# Reshaping a Minibinder for a *Pseudomonas* Cupin

The target is a cupin domain-containing protein from *Pseudomonas*, and the binder is a 65-residue minibinder.

Target sequence: MALKHAGSGEVIELLPTMTTSTQISQALICAPRLEVMRLVLEAGKIIPVHSVAGPLTIQCLQGCVEVEAEGIWQSLHEHQLMFVAEGVEHALQTKVDAIVLVTLIRLQHSD

Starting binder: MTPIELVRAAIGEFGKVVSETVIADEKRNVYTVKFELESGIKKQAFYDYDKEKNTVELLFIFRIN

Modelled complex:
């Protein structure tokens, strides 16, 4: 059995009150053209440079995450969101604990 | 188990894996894996290796096809 994901119309708690269930990053939505993942990143984590075949947003829910895109490192604080265009390389790192929401649009060629 | 073996075991949670390639950054303790599931779905994931616990933790995953 694969990952547990929210169904259409189901409410997701992005910042659960506790604890061990949020120690790791988790996919919340996995639909044909849409992926939503909540990242739980302790201070000192690095997601190396990469790109995706679709546009995405990176939103800080808690703490602060450093994001490199378009040749510039920027701090993304609570209530802030960064758009990353399709194919643009980006990297993330944390200097403090952070919870981050990533929404990916996947361009399908299966038609 | 080595960190690469731990990653290979961990990606099994996403389904039956038919192939994988792991790239290690041992200096940063980050392991990048690209893998294909039996369904034909391909994914890329980043794992953090904790030397003291000898465990890997999923940092981020996304579908690449």
């Amino acid at each position: 059995m694969a990952l547990k994901h929210a169904g259409s119309g189901e409410v997701i708690e992005l910042l659960p009150t506790m604890t061990t269930s949020t120690q790791i990053s988790q996919a919340l939505i996995c639909a044909p053209r849409l992926e939503v993942m909540r990242l739980v990143l302790e201070a000192g984590k690095i997601i190396p440079v990469h790109s995706v075949a679709g546009p995405l947003t990176i939103q800080c829910l808690q703490g602060c995450v450093e994001v490199e895109a378009e040749g510039i490192w920027q701090s993304l604080h609570e209530h802030q969101l960064m758009f990353v265009a399709e194919g643009v390389e980006h990297a993330l790192q944390t200097k403090v604990d952070a919870i981050v929401l990533v929404t990916l649009i996947r361009l399908q060629h299966s038609d | 188990m080595t960190p690469i073996e731990l990653v290979r075991a961990a990606i099994g949670e996403f389904g039956k894996v038919v192939s994988e390639t792991v790239i290690a950054d041992e200096k940063r303790n980050v392991y990048t894996v690209k893998f294909e599931l039996e369904s034909g779905i391909k994914k890329q994931a980043f794992y953090d290796y904790d030397k003291e616990k000898n465990t890997v933790e999923l940092l981020f995953i996304f579908r690449i096809n």

Structures and outcomes alike are a prediction model's reading of the interface, not laboratory measurements.

## Histidine in place of Asp48

Asp48, on the binder's third strand, rests against the target's Lys45 and forms a salt bridge with it. What happens when histidine takes its place?

Predicted binding is improved, and His48 joins the working design. The new side chain still lies against Lys45, but the salt bridge is gone, as is a contact between the binder's Phe14 and the target's Leu3. The contacts don't explain the gain.

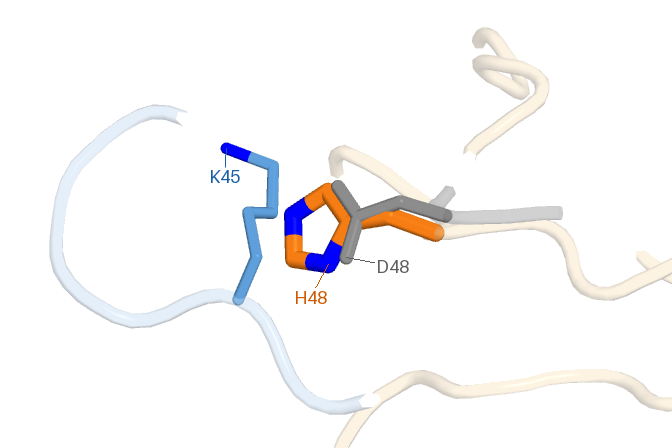
Histidine in place of the binder's Asp48, near the target's Lys45; old side chain gray, new one orange, target residues blue. Only one of the repeated predictions is pictured each time, with dashes for its possible hydrogen bonds; a bond that most other predictions lack is treated as absent in the text.

## Glutamate in place of Phe60

Phe60 sits on the binder's fourth strand, against Met37, Leu39, Ile47 and Val102 of the target. How does glutamate do there?

The model finds this variant far less likely to bind than the working design, which stays as it was. It can no longer place the binder with confidence. A likely reason is that a charged side chain suits this greasy patch poorly.

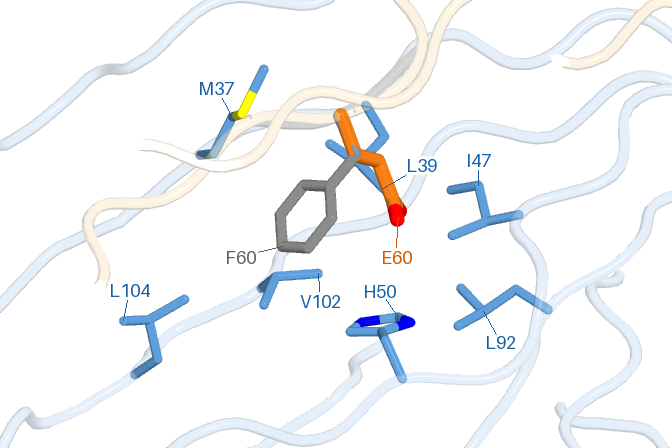
Glutamate in place of the binder's Phe60, laid onto the earlier design's pose, near the target's Met37, Leu39, Ile47 and Val102.

## Asparagine in place of Phe46, glutamate in place of His48, glutamine in place of Leu58

On the binder, Phe46 covers the target's Ile47, Pro48 and His50, His48 lies against Lys45, and Leu58 touches Met37. What if all three change together?

Predicted binding is greatly reduced, and none of the replacements is kept. No reliable placement remains. Two of them put polar side chains where greasy ones met the target, which may be the trouble, but the trial cannot divide the blame.

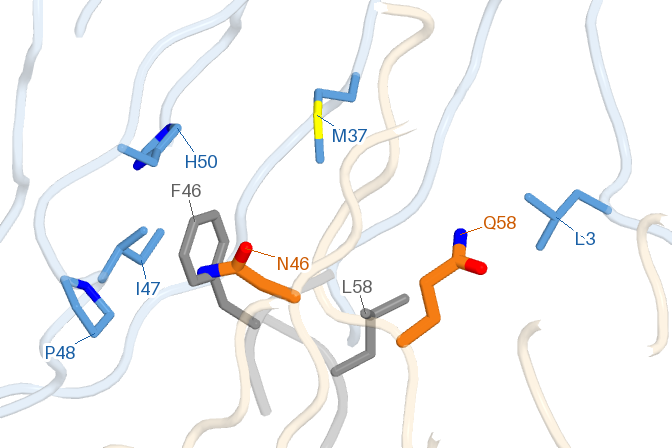
Asparagine in place of Phe46 and glutamine in place of Leu58 on the binder, near the target's Met37, Ile47, Pro48 and His50.

## Isoleucine in place of Leu59

Leu59, on the binder's fourth strand, rests against Leu41, Lys45 and Ile47 of the target, while its backbone hydrogen-bonds to Ser25. Does isoleucine, equally greasy but branched differently, serve as well?

By the model, this version is much less likely to bind, so leucine stays. Ile59 keeps only Ile47. Nearby, the binder's Ile61 loses Met37 and Arg63 loses its backbone hydrogen bond to Glu35. Since size and polarity barely change, the side chain's shape is the probable cause.

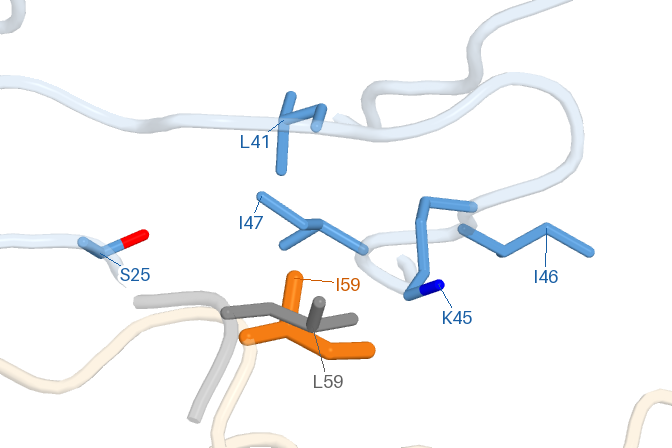
Isoleucine in place of the binder's Leu59, near the target's Ser25, Leu41, Lys45 and Ile47.

## Leucine in place of Ile61

Two positions along the same binder strand, Ile61 touches the target's Met37. What does leucine do in its place?

Predicted binding drops sharply, and the working design keeps Ile61. The whole binder shifts on the target, leaving Leu61 just grazing Ser25. The two side chains are alike in size and greasiness, so the contacts show the displacement without explaining it.

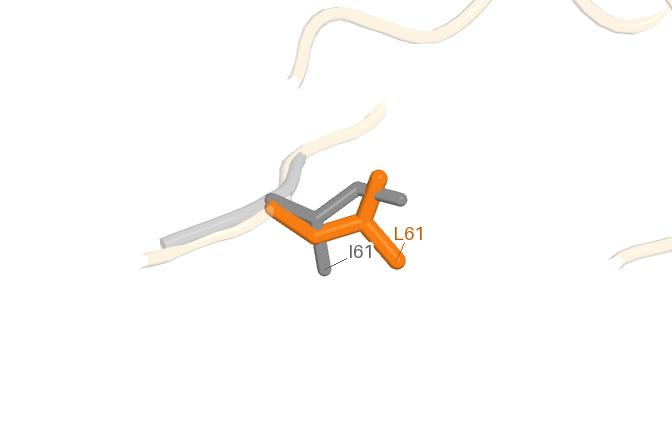
Leucine in place of the binder's Ile61, with the old binder laid onto the new pose; no target residue is close enough to be drawn.

## Tyrosine in place of Arg63

Arg63, near the end of the binder's fourth strand, lies against the target's Arg106 despite their like charges, and its backbone hydrogen-bonds to Glu35. Would an uncharged aromatic side chain be a better neighbor?

The model rates this variant far less likely to bind than the working design, and Arg63 remains. The confident placement disappears. Removing the clash of charges evidently isn't enough; tyrosine's rigid ring may fit poorly here.

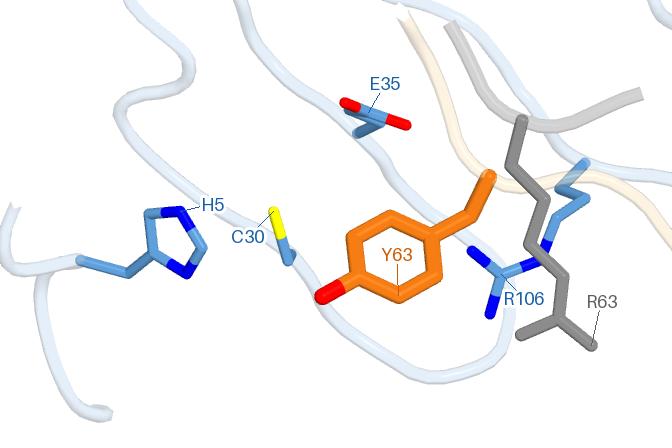
Tyrosine in place of the binder's Arg63, near the target's Glu35 and Arg106.

## Alanine in place of Thr32, tyrosine in place of Phe60, isoleucine in place of Arg63

Here the binder's Thr32 only brushes the target's Pro48, Phe60 covers the greasy patch around Met37 and Leu39, and Arg63 lies against Arg106. How does the trio fare?

Predicted binding is reduced, and all three are dropped. Yet Tyr60 holds all of the old contacts and adds His50, while Ile63 keeps the backbone hydrogen bond to Glu35 and still meets Arg106. Ala32 has no lasting contact. Nothing here singles out a culprit.

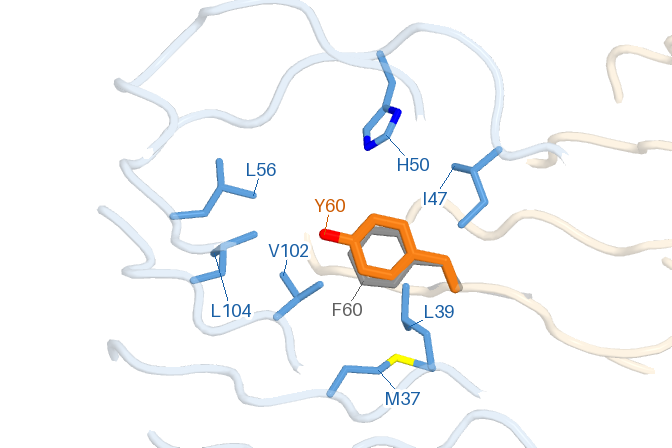
Tyrosine in place of the binder's Phe60, near the target's Met37, Leu39, Ile47, His50 and Val102.

## Methionine in place of Phe60

Phe60 still rests on the target's Met37, Leu39, Ile47 and Val102. What if a flexible, greasy chain replaces the ring?

This one is more likely to bind, by the model, and Met60 is carried forward alongside His48. It touches the same four target residues as phenylalanine did. Methionine's flexibility may let it settle more easily into the patch, though the contacts alone don't show why it gains.

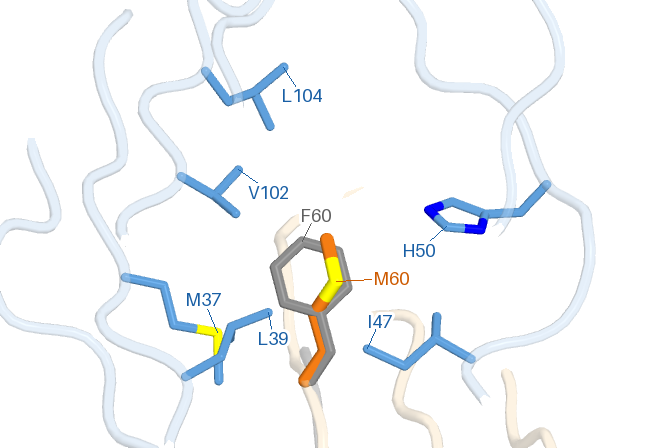
Methionine in place of the binder's Phe60, near the target's Met37, Leu39, Ile47 and Val102.

## Valine in place of Arg28, serine in place of Gln44, glutamine in place of Phe46

Arg28, in a binder loop, lies against the target's Ile46. Gln44 grazes His50, and Phe46 covers Ile47, Pro48 and His50. Can the binder take all three replacements?

Predicted binding is much reduced against the working design, which is left alone. The model has no dependable placement to offer. Losing the aromatic ring at position 46 is a plausible cause, but the other two changes came with it.

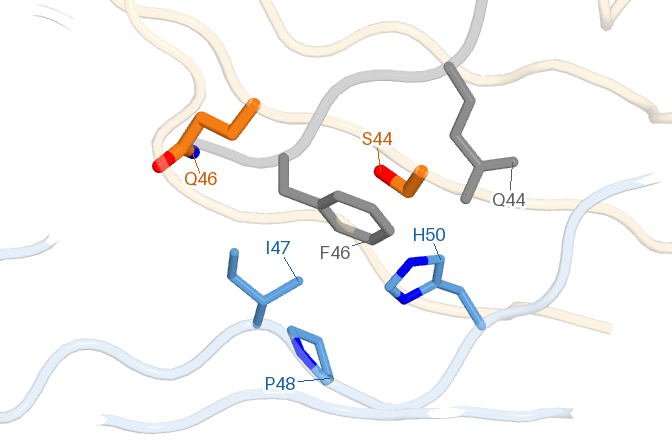
Glutamine in place of Phe46 and serine in place of Gln44 on the binder, near the target's Ile47, Pro48 and His50.

## Isoleucine in place of Phe14

Phe14 is on the binder's first helix and, in the working design, has no lasting contact with the target. Does its identity matter?

Predicted binding is essentially unchanged, and phenylalanine is kept. Ile14 has no lasting contact either, which fits the flat result.

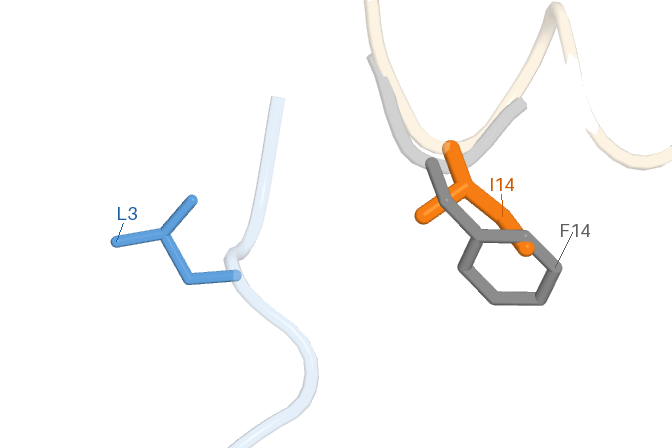
Isoleucine in place of the binder's Phe14, with the target's Leu3 drawn.

## Leucine in place of Phe46

Phe46 again, this time alone: it covers the target's Ile47, Pro48 and His50. Is a greasy side chain without a ring sufficient?

The model considers this version far less likely to bind, and Phe46 stays. No trustworthy placement survives. Because leucine is also greasy, the likely loss is the breadth of the aromatic ring.

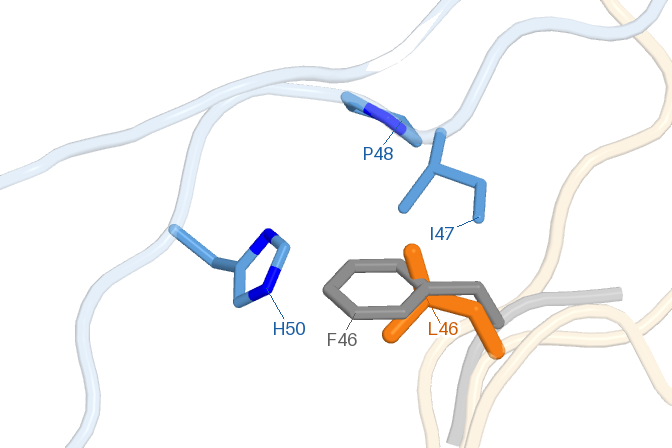
Leucine in place of the binder's Phe46, near the target's Ile47, Pro48 and His50.

## Lysine in place of Arg28

Arg28 rests against the target's Ile46 from its loop on the binder. What does lysine, another long and positively charged side chain, change?

Nothing much: predicted binding stays level with the working design, which retains arginine. Lys28 keeps the contact with Ile46, as might be expected from two such similar side chains.

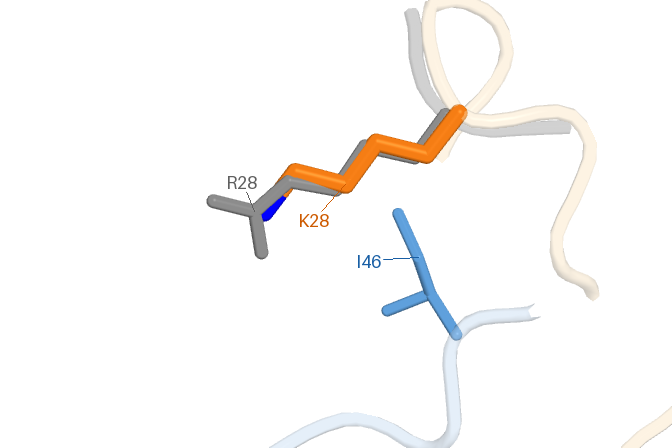
Lysine in place of the binder's Arg28, near the target's Ile46.

## Isoleucine in place of Leu59, now beside Met60

This replacement returns in a working design that now carries Met60. Leu59 still meets the target's Leu41, Lys45 and Ile47, with its backbone bonded to Ser25. Does the new neighbor alter the answer?

It does not: predicted binding is again greatly reduced, and leucine stays. This time the backbone hydrogen bond to Ser25 holds, but Ile59 touches only Ile47, and the binder's Ile61 loses Met37. Side-chain shape remains the likeliest explanation.

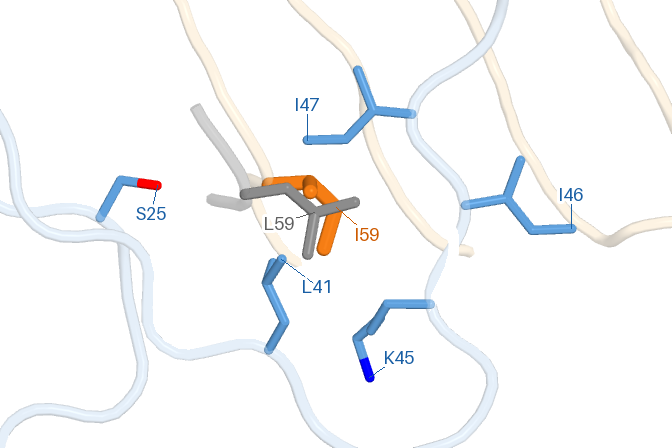
Isoleucine in place of the binder's Leu59, beside Met60, near the target's Ser25, Leu41, Lys45 and Ile47.

## Glutamate in place of Lys27, arginine in place of Lys43, glutamine in place of Arg63

Neither Lys27 nor Lys43 on the binder has a lasting contact, while Arg63 lies against the target's Arg106. What comes of changing all three?

The variant is less likely to bind than the working design, by the model, and is set aside. Gln63 keeps both the contact with Arg106 and the backbone hydrogen bond to Glu35; Arg43 brushes His5 and Cys30; Glu27 touches nothing steadily. The contacts don't account for the drop.

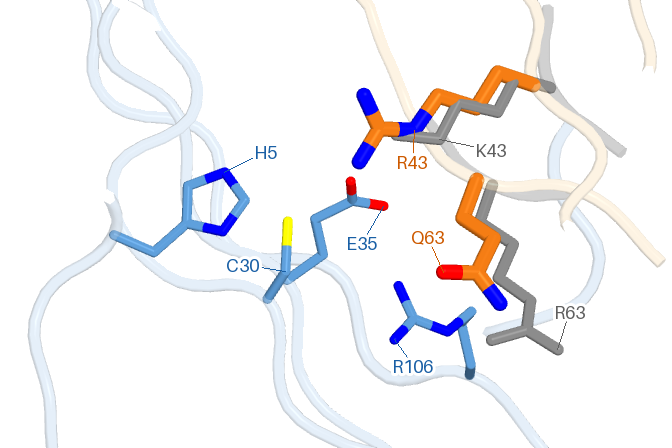
Glutamine in place of Arg63 and arginine in place of Lys43 on the binder, near the target's His5, Cys30, Glu35 and Arg106.

## Leucine in place of Phe62

Phe62, on the binder's fourth strand, lies against the target's His50, Val52 and Leu104. Can leucine cover the same ground?

Predicted binding is reduced, so phenylalanine stays. Leu62 reaches only Val52, although the binder's Met60 picks up His50. The smaller side chain probably covers too little here.

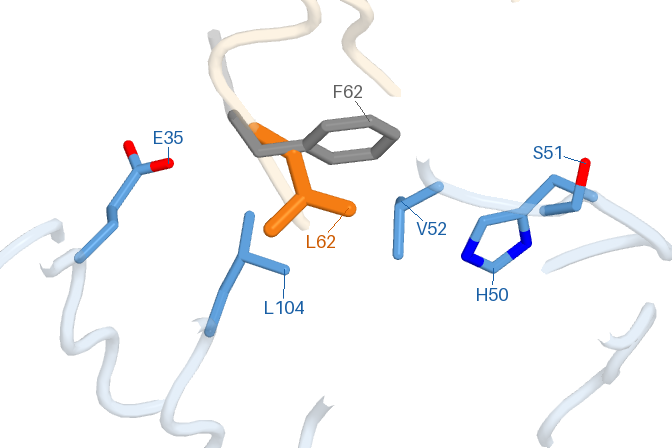
Leucine in place of the binder's Phe62, near the target's His50, Val52 and Leu104.

## Arginine in place of Phe14, serine in place of Leu58, glutamate in place of Met60

Phe14 has no lasting contact, Leu58 grazes the target's Ser25 and Met37, and Met60 sits in the greasy patch. What does this more polar set do?

The predicted loss is large, and the working design stands. The binder shifts: Ser58 and Glu60 both move against Lys45, with side-chain hydrogen bonds to Glu42 and Ser25 respectively. Several new polar contacts form, but the binder's Glu57 loses its salt bridge with Lys45 and Leu59 loses Leu41. Giving up greasy cover may cost more than the new bonds return.

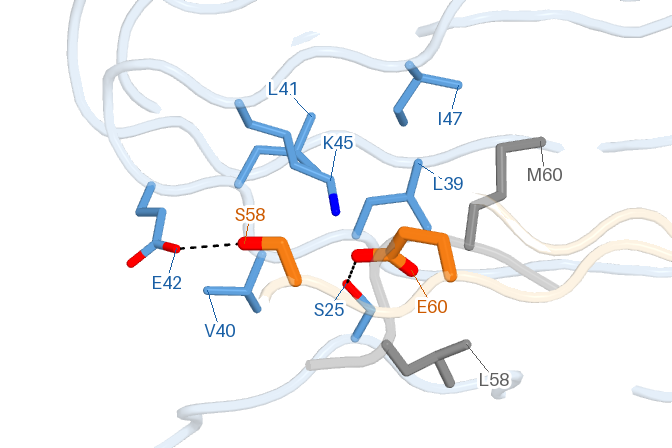
Glutamate in place of Met60 and serine in place of Leu58 on the binder, near the target's Ser25, Leu39, Glu42 and Lys45.

## Arginine in place of Val30, leucine in place of Glu57, isoleucine in place of Phe62

On the binder, Val30 rests on the target's Ile46 and Pro48. Glu57 has a salt bridge with Lys45 but sits near the like-charged Glu42, and Phe62 covers His50, Val52 and Leu104. How do the three replacements work together?

Poorly, in the model's view: binding is far less likely, and all are discarded. The placement is no longer reliable. Arginine brings charge to a greasy contact, a possible factor among three.

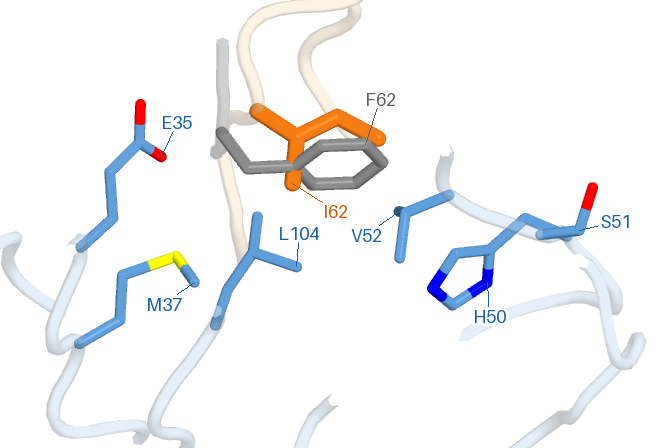
Isoleucine in place of the binder's Phe62, near the target's His50, Val52 and Leu104.

## Tyrosine in place of Phe14, glutamine in place of Glu57, alanine in place of Ile61

Phe14 still lacks a lasting contact, Glu57 pairs with the target's Lys45 while crowding Glu42, and Ile61 touches Met37. What does this combination bring?

Predicted binding is improved, and all three enter the working design. Gln57 swaps the salt bridge for a hydrogen bond to Glu42, Ala61 merely skims Met37, and the binder's Met60 gains His50. Tyr14 touches nothing steadily. Easing the repulsion at Glu42 may help, but the trial doesn't separate the three.

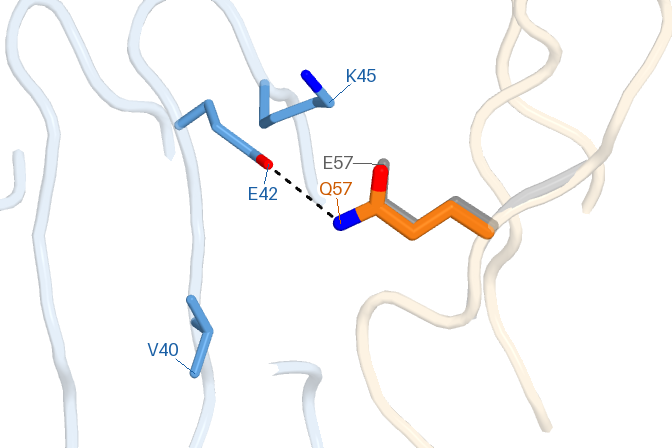
Glutamine in place of the binder's Glu57, near the target's Glu42 and Lys45.

## Arginine in place of His48

His48 rests against the target's Lys45. What if a longer, fully charged side chain stands there?

Predicted binding falls steeply, and histidine stays. Arg48 still lies against Lys45, but now with like charges close together, a probable source of strain. Elsewhere on the binder, Val30 loses Ile46, Gln57 its hydrogen bond to Glu42, and Leu59 its contact with Ile47.

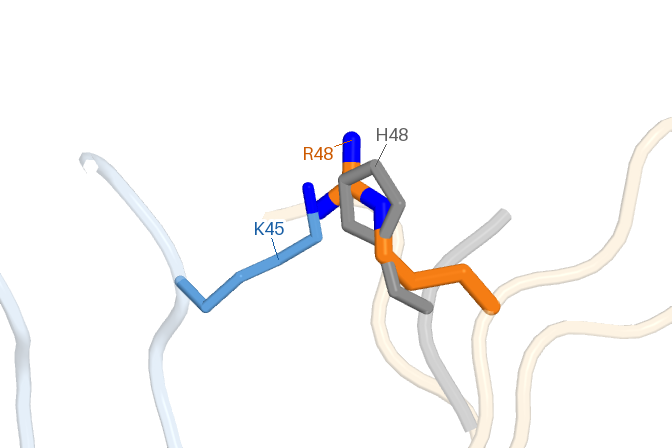
Arginine in place of the binder's His48, near the target's Lys45.

## The design that stands at the end

The best design carries five replacements: Tyr14, His48, Gln57, Met60 and Ala61. The model considers it far more likely to bind than the starting binder.

Final binder: MTPIELVRAAIGEYGKVVSETVIADEKRNVYTVKFELESGIKKQAFYHYDKEKNTVQLLMAFRIN

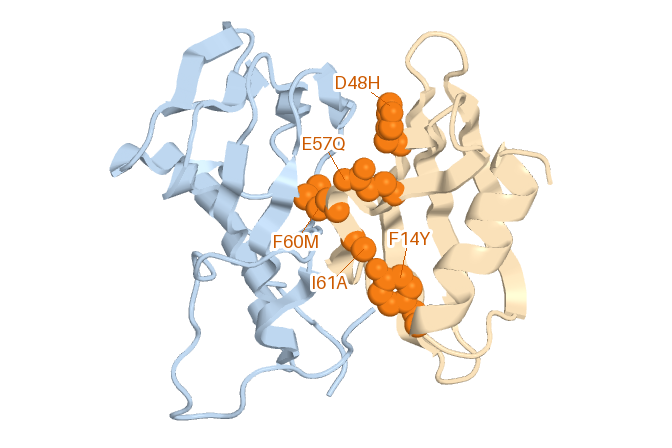
The whole final complex, target pale blue and binder pale orange, with the side chains that differ from the start as orange spheres.

## What this target wants from a binder

The predictions favor a greasy core on the binder's third and fourth strands. Position 46 wants phenylalanine over Ile47, Pro48 and His50: leucine alone fails there by the model, and the polar replacements fail in company. Position 62 also favors phenylalanine, against His50, Val52 and Leu104. Position 59 wants leucine specifically, since isoleucine does badly twice. Position 60 favors methionine over phenylalanine, and glutamate should be avoided there.

Around Lys45 and Glu42, charge needs care. Histidine is the best side chain tried at position 48, where arginine is strongly disfavored. Glutamine at 57 and alanine at 61 look promising, but they arrived together with Tyr14, so their separate worth is unknown. Leucine at 61 is best avoided.

At position 63, arginine outlasts every alternative, though only tyrosine was tried alone. Leucine at 58 and valine at 30 are sensible to keep, on evidence from combined changes only. Position 28 accepts arginine or lysine equally, and position 14 appears tolerant of a greasy swap.

The broad lesson is that keeping a contact doesn't guarantee a good prediction, and new polar bonds don't reliably repay lost greasy cover.